# Mutating a minibinder against a LytTR-type protein

The binder covers an exposed strand on the target, the loop and helix that follow it, and a neighboring patch of largely nonpolar side chains. The target is an HTH LytTR-type domain-containing protein from Paucilactobacillus, and the sequence shown may be just one domain of it.

Target sequence: MKVNFHQDKSLLDNEMVVEVSANQLSQPVIDLIKTLSNDNYSSKVLPITIDDKTKMIQFKDIIAIEVLKTDLTIVTNSQIFEVKGQLKNMLSKLPIESFAQVSKSAIINLDHLQSIEAGFSGNMVAILSHQVKMGISRKYLSDLKLKLRM

Starting minibinder, 65 residues: STVDYTVEATFELPAKDKDGNPRLQPVTIRLRLRAPGDDEEEEEEILEFLADKLRSIVRAALRNQ

Predicted structure:
């Protein structure tokens, strides 16, 4: 058996796809495909510019993005990136099904959302991976609930 | 503008011939990425990113043998 892919598939912007081709679907090839399916090798990436260099960040590694004026902070599983930009432009580069704006200044990755809890002042707080916390403003709460199946 | 980037590698993994005897087969992995391609420095960084990912995948696959 040969593992094939369709050559006419168009990529989406910032999409990375892994394709495997082999004549026989042997157990080592099956194990490879399972590893690629369970890992971050087939995920979309976010290009950012740091110190005049372009770096690629996988979307699945992004926990949250905050802005203060034009200073974006991108919190990931491994490190924090600081770049110049606008939250609106950043949001447009992110997959709409996986990311949600939760305030004027913050975007979260729904795949990293662990719980939503009430804060001491009665505001709602998103609890994310690595105990990262983001306040949820009332204006954005209804859209967030909709994306989460209510 | 965006450009479609592709890197690939071919290496060998175990398989069986028609008689059930061990053999190696060629396996090809292709990484494809659509990203900005406005200058050569960006292209080189994108290709290096893809090459590093590809080498990691191949190394892991061979290590599991």
């Amino acid at each position: 058996m040969k593992v094939n892919f369709h050559q006419d598939k168009s990529l989406l912007d910032n999409e990375m796809v892994v394709e495997v081709s082999a004549n026989q679907l042997s157990q080592p090839v099956i194990d490879l495909i399972k590893t690629l399916s369970n890992d971050n090798y087939s995920s979309k990436v976010l290009p950012i510019t740091i110190d005049d260099k372009t770096k690629m960040i996988q979307f699945k590694d992004i926990i949250a993005i905050e802005v203060l004026k034009t200073d974006l902070t991108i919190v990931t599983n491994s490190q924090i990136f600081e770049v110049k930009g606008q939250l609106k432009n950043m949001l447009s580069k992110l997959p709409i099904e996986s990311f949600a704006q939760v305030s004027k200044s913050a975007i979260i990755n729904l795949d990293h959302l662990q719980s939503i809890e009430a804060g001491f002042s009665g505001n709602m707080v998103a609890i994310l991976s690595h105990q990262v916390k983001m306040g949820i403003s009332r204006k954005y709460l209804s859209d967030l609930k909709l994306k989460l199946r209510m | 503008s965006t450009v479609d980037y592709t890197v690939e590698a071919t290496f060998e993994l175990p398989a069986k011939d028609k008689d059930g005897n061990p053999r190696l087969q060629p396996v090809t992995i292709r990484l494809r990425l659509r990203a900005p391609g406005d200058d050569e420095e960006e292209e080189e960084e994108i290709l290096e990113f893809l090459a590093d990912k590809l080498r990691s995948i191949v190394r892991a696959a061979l290590r599991n043998q």

The binder's second strand pairs with the target's backbone between Asn14 and Ser21. Its first strand reaches target Gln24, Ser26 and Pro28, while its helix lies across target Tyr41, Val45 and Met56.

Nothing here was measured in a lab: the structures and the effects of mutations all come from computation. Every mutation is in the binder, and each variant is compared with the reference, the best design up to that point.

## L31A

Leu31, on the binder's second strand, rests against target Val18. Shortening it to alanine is predicted to destabilize the complex. The variant has no reliable modelled pose, but a lone methyl group probably leaves a gap where leucine meets the nonpolar valine.

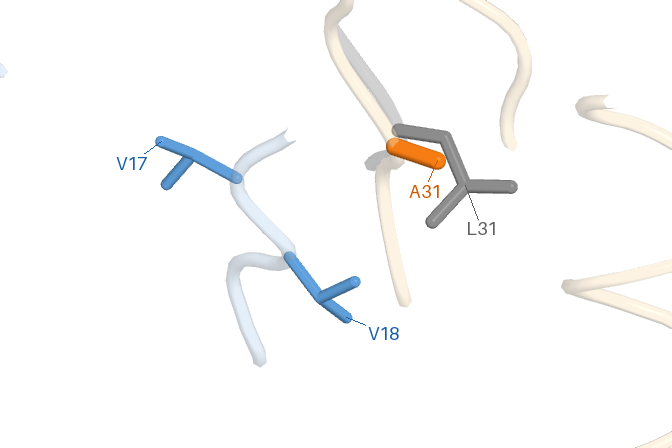
L31A beside target Val17 and Val18, with the old side chain in gray, the new one in orange and target residues in blue. Dashes in these pictures mark polar contacts in a single prediction; a bond that most other predictions lack is treated as absent in the text.

## A35E/Q65F

Ala35, on the second strand, grazes target Asn14 and Met56, and the binder's last residue, Gln65, leans on target Pro28. With glutamate and phenylalanine in their places, the binder is predicted to bind more weakly, and its placement becomes uncertain. A charge may be unwelcome beside the methionine, though either mutation could be responsible.

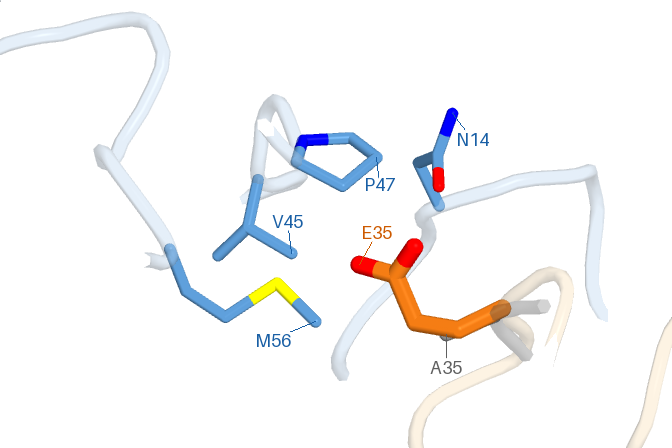
A35E laid onto the earlier design's pose, with target Asn14, Val45, Pro47 and Met56.

## L33P/K53G

Leu33 of the second strand lies against target Asn14, Glu15 and Met16. Lys53, in the helix, touches target Tyr41 and hydrogen-bonds to target Gln58. The double mutation is predicted to destabilize the complex, and no convincing arrangement emerges. Both changes carry structural risks: proline fits poorly within a strand, and glycine tends to loosen a helix.

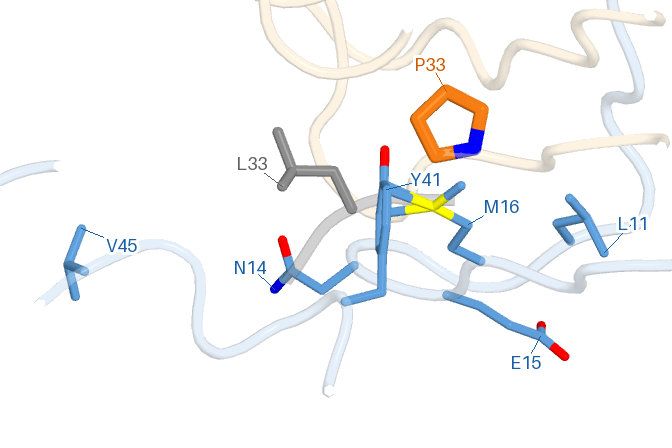
L33P with target Leu11, Asn14, Glu15, Met16, Tyr41 and Val45.

## L33Q

Here Leu33 alone changes, exchanging the hydrocarbon that meets target Asn14, Glu15 and Met16 for an amide. The variant is predicted to bind more weakly, with no dependable pose. Glutamine is similar to leucine in size, so the position probably needs nonpolar character as well as bulk.

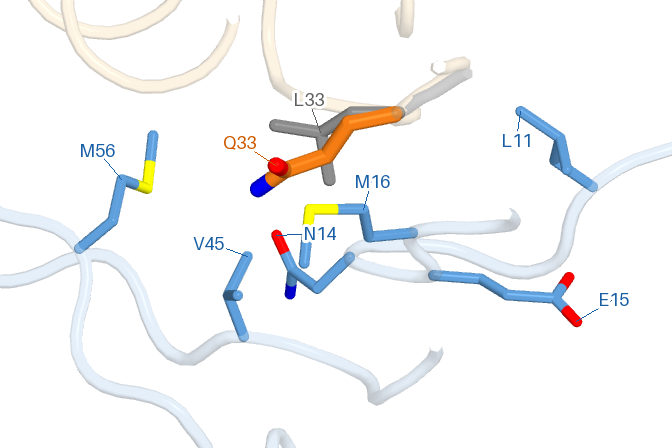
L33Q laid onto the earlier design's pose, with target Leu11, Asn14, Glu15, Met16, Val45 and Met56.

## Q25L

Gln25, on the second strand, hydrogen-bonds to target Ser26 and to the backbone of target Asn23 and Gln24. Leucine here is predicted to destabilize the complex. Its contacts cannot be read with confidence, but a hydrocarbon side chain cannot make those bonds and probably leaves the target's polar loop without a partner.

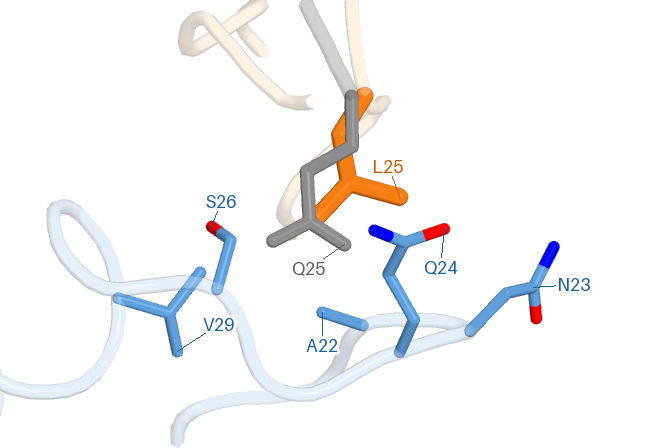
Q25L with target Ala22, Asn23, Gln24, Ser26 and Val29.

## Y5F

Tyr5, on the binder's first strand, has no lasting contact with the target. Removing its hydroxyl is predicted to stabilize the complex, and Y5F becomes the reference. The new phenylalanine makes no consistent contact either, although binder Thr2 gains a hydrogen bond to target Asp13. The benefit may be indirect, through the way this end of the strand settles.

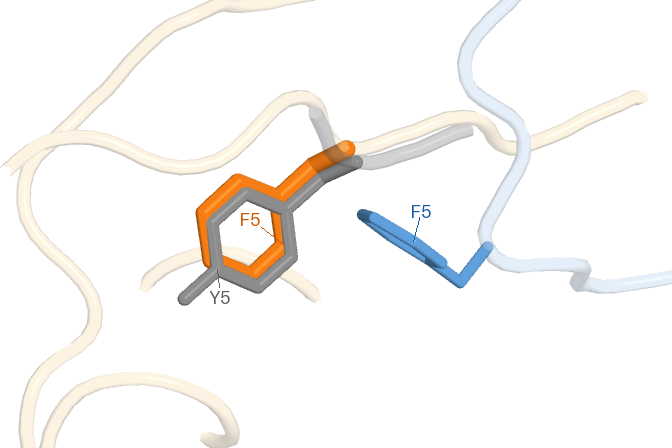
The binder's Y5F mutation, shown with the target's own Phe5.

## L33R

In the new reference, Leu33 nestles against target Asn14, Met16 and Val45. With arginine, the binder is predicted to bind far more weakly and cannot be placed with confidence. A long, charged side chain probably suits methionine and valine poorly. Together with the glutamine and proline variants, this suggests a need for a nonpolar residue that keeps the strand regular.

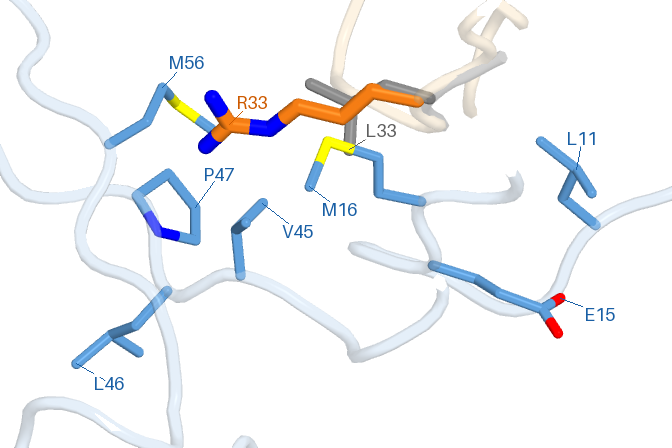
L33R laid onto the earlier design's pose, with target Leu11, Glu15, Met16, Val45, Leu46, Pro47 and Met56.

## K53F

Lys53 now reaches from the helix to target Gln58. Substituting phenylalanine is predicted to destabilize the complex. With the pose unresolved, the reason is tentative: a flexible chain with a polar tip may fit this partly polar surface better than a rigid ring does.

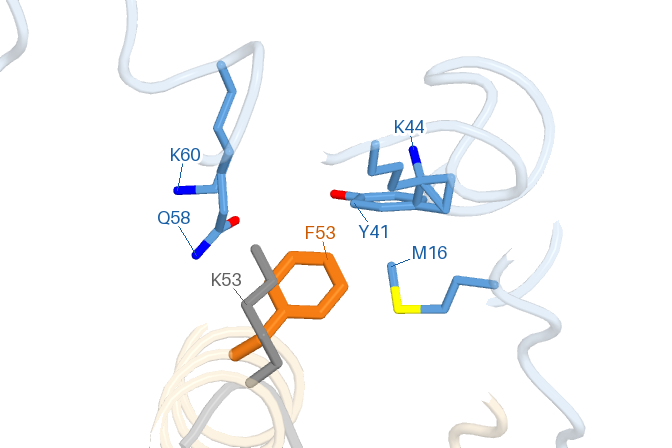
K53F with target Met16, Tyr41, Lys44, Gln58 and Lys60.

## T6L/P14E

Both positions belong to the first strand. Thr6 makes no regular contact with the target, whereas Pro14 sits against target Pro28 and forms a backbone hydrogen bond to target Ser26. The variant is predicted to bind more weakly, and its docking is unclear. Losing the fit between the prolines is a plausible cause, but a contribution from T6L cannot be excluded.

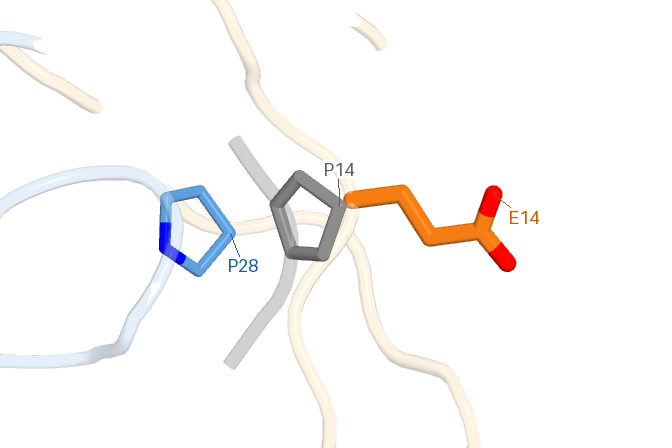
P14E with target Pro28.

## D4N

Asp4, early in the first strand, only brushes target Leu11. Changing it to its neutral amide is predicted to destabilize the complex. Asn4 brushes the same leucine, while distant binder Gln65 loses touch with target Pro28. The local contacts do not explain this result.

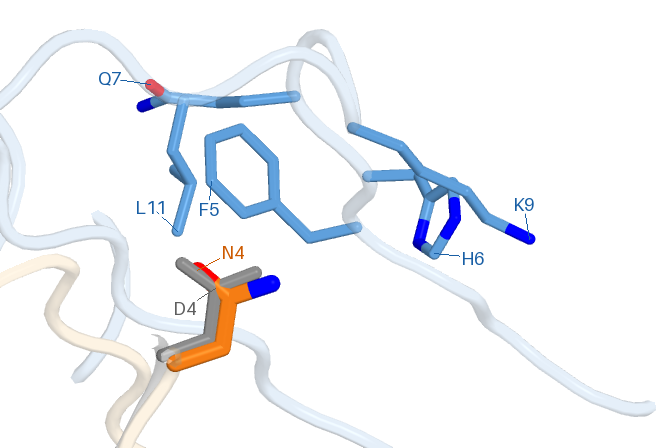
D4N with target Phe5, His6, Gln7, Lys9 and Leu11.

## R32T/F49Y

Arg32, on the second strand, lies along target Leu11, forms a salt bridge with target Glu19 and pairs with the backbone of target Val17. Phe49, in the helix, covers target Val45 and Met56. Together the mutations are predicted to weaken binding.

Thr32 keeps only the backbone pairing, and Tyr49 touches target Met16 and Val45 but no longer Met56. Binder Thr2 also loses its bond to target Asp13. Threonine's lack of reach and charge may matter, as may the shifted ring, but their effects cannot be separated.

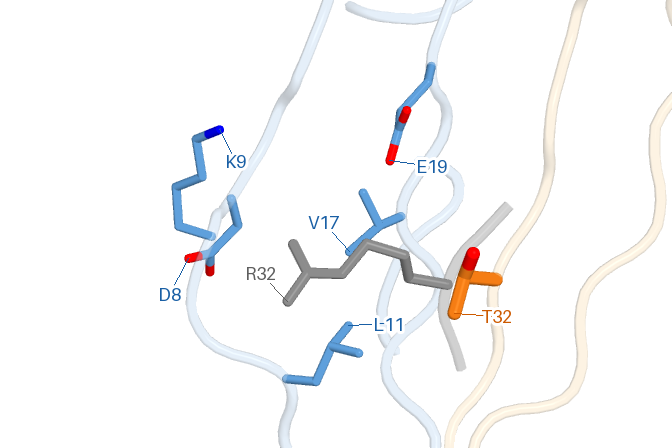
R32T with target Asp8, Lys9, Leu11, Val17 and Glu19.

## T2W/L50Y

Thr2, near the binder's N terminus, hydrogen-bonds to target Asp13, and Leu50 in the helix just reaches target Met16. With both enlarged to aromatics, the binder is predicted to bind more tightly. This variant becomes the reference, with Y5F retained.

Trp2 spreads across target Asp13, Asn14, Phe59, Lys93, Leu94 and Pro95, and hydrogen-bonds to the backbone of target Ser92. Tyr50 settles against target Met16 and Val45, bonding to the backbone of target Ser43 and Val45. Each ring buries surface while offering a polar group to the target's backbone, which probably outweighs the loss of binder Arg32's salt bridge to target Glu19. Neither mutation is tested alone, so the credit belongs to the pair.

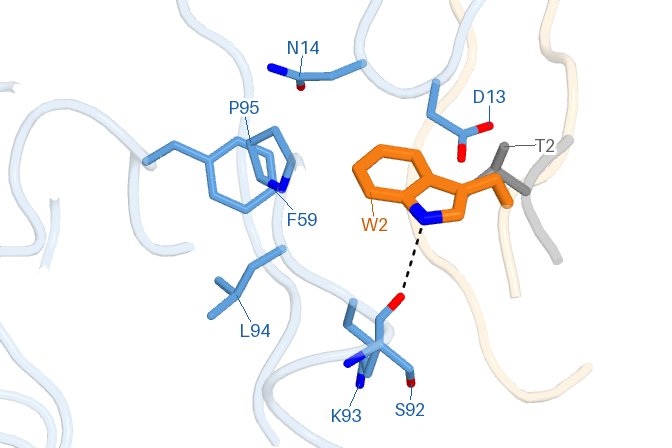
T2W, with the old binder laid onto the new pose, among target Asp13, Asn14, Phe59, Ser92, Lys93, Leu94 and Pro95.

## I46M/S56R

Both sites are in the helix, where Ile46 fits against target Pro47 and Met56 and Ser56 has no persistent target contact. This combination is predicted to destabilize the complex greatly, leaving no trustworthy pose. Flexible methionine may fill the site less well than branched isoleucine, or the added arginine may disturb the binder.

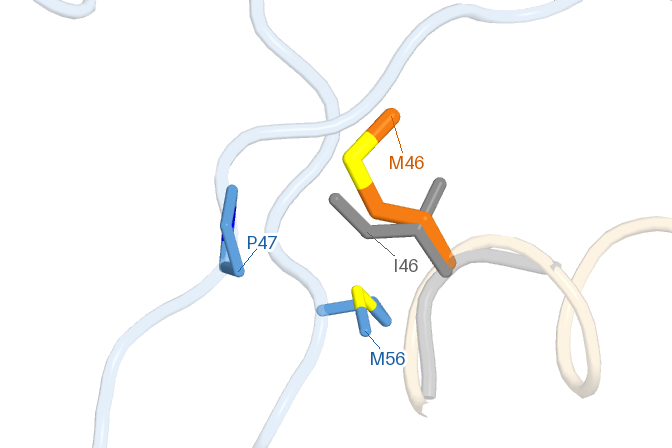
I46M laid onto the earlier design's pose, with target Pro47 and Met56.

## K53Y/I57D

In the current reference, Lys53 touches target Tyr41 and hydrogen-bonds to the backbone of target Asn40. Ile57, a helical turn away, contacts target Leu36 and Tyr41. The variant is predicted to bind more weakly.

Tyr53 meets target Tyr41 and Lys44. Asp57 hydrogen-bonds to target Tyr41, but gives up the leucine contact and brings its negative charge close to target Asp39. Repulsion and lost nonpolar contact are likely costs, although K53F suggests that the ring at position 53 could also contribute.

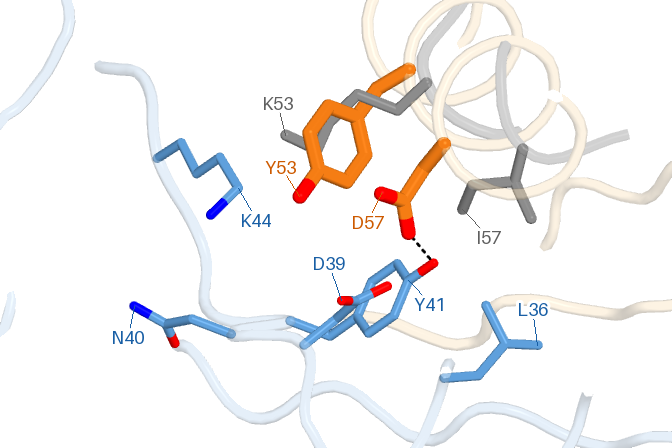
K53Y/I57D, with the old binder laid onto the new pose, beside target Leu36, Asp39, Asn40, Tyr41 and Lys44.

## E45A

Glu45, in an acidic stretch of the binder's helix, rests against target Thr54. Trimming it to alanine is predicted to stabilize the complex substantially, and E45A joins the earlier retained mutations in a new reference.

Ala45 keeps the threonine contact, and elsewhere binder Arg32 gains a salt bridge to target Asp8. Alanine favors helices and may spare the cost of holding a charge against the target, though the contacts alone hardly account for so large an effect.

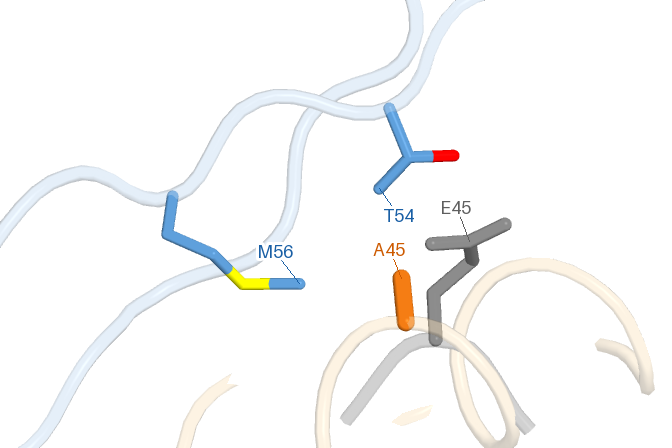
E45A with target Thr54 and Met56.

## K16Y

Lys16, on the first strand, makes a backbone hydrogen bond to target Gln24. Tyrosine is predicted to leave binding about the same, so the reference stands. Tyr16 preserves the bond and adds contact with target Ser26. The useful interaction here probably comes from the backbone, which both residues supply.

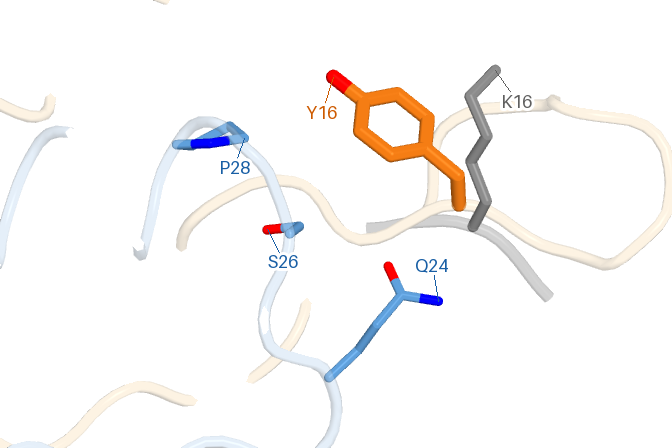
K16Y with target Gln24, Ser26 and Pro28.

## E41F

Glu41, early in the helix, makes glancing contact with target Asp52 and Thr54. With phenylalanine there, the binder is predicted to bind much more weakly. The ring finds no stable partner on the target, and farther away binder Arg30 loses its salt bridges to target Asp8 and Glu19. An exposed nonpolar ring may be a liability at this polar rim, but the link to the distant losses is unclear.

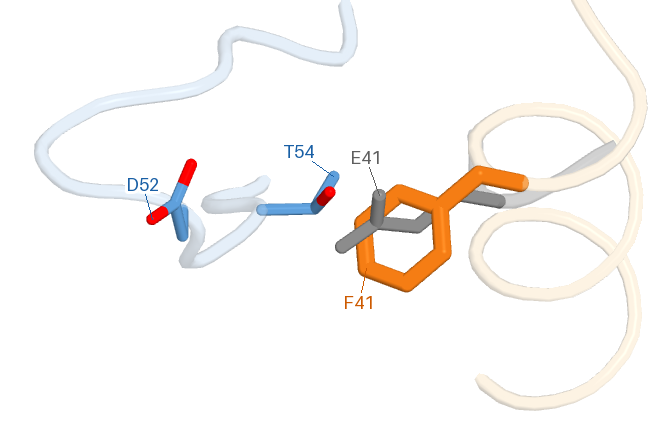
E41F with target Asp52 and Thr54.

## F49I

Phe49 spans target Val45 and Met56 from the helix. Isoleucine is predicted to destabilize the complex severely. Ile49 reaches only the methionine, and neighboring binder Tyr50 also loses its packing against target Val45. Being nonpolar is apparently not enough: phenylalanine's broad ring probably bridges the patch and supports the tyrosine beside it.

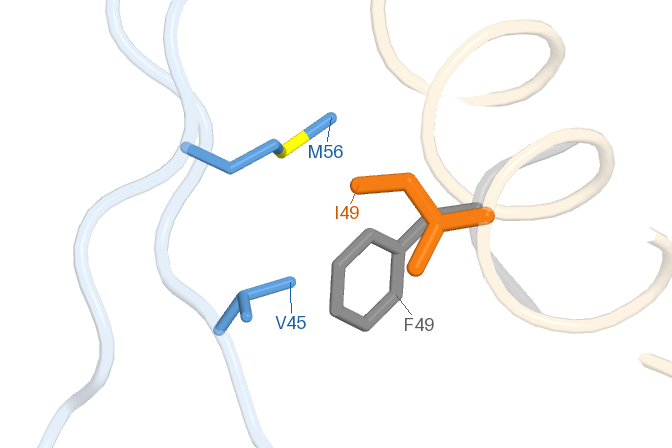
F49I with target Val45 and Met56.

## What the predictions favor against this target

The best design carries T2W/Y5F/E45A/L50Y. It is predicted to bind far more tightly than the starting binder, with a confidently modelled interface.

Final sequence: SWVDFTVEATFELPAKDKDGNPRLQPVTIRLRLRAPGDDEEEEEAILEFYADKLRSIVRAALRNQ

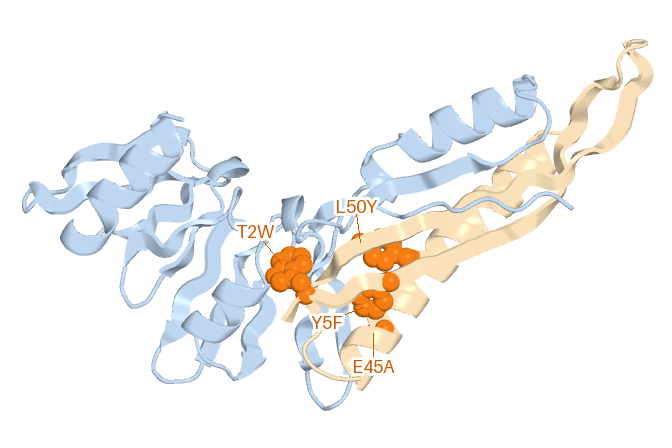
The whole final complex, with the target in pale blue, the binder in pale orange and side chains that differ from the start as orange spheres.

The predictions favor a binder strand paired with the target's exposed strand, with nonpolar Leu31 and Leu33 over target Val18 and Met16. Binder Arg30, Arg32 and Arg34 supply positive charge for target Asp8, Asp13 and Glu19. Near the target's loop, binder Gln25 provides hydrogen bonds and Pro14 fits against target Pro28.

Along the binder's helix, the models favor nonpolar Ile46 and aromatic Phe49 over target Pro47, Val45 and Met56, and nonpolar Ile57 beside target Leu36 and Tyr41. Position 45 does better with a small, neutral alanine. Trp2 and Tyr50, favored as a pair, combine broad rings with hydrogen bonds to the target's backbone, while Phe5 seems to help indirectly.

The changes to avoid, by these predictions, are shrinking Leu31 or Phe49, putting polar or charged groups at position 33 and making position 25 nonpolar. An acid near target Asp39 also looks risky. Aromatic rings are no general remedy: phenylalanine is disfavored at binder positions 41 and 53, and tyrosine brings no predicted gain at 16.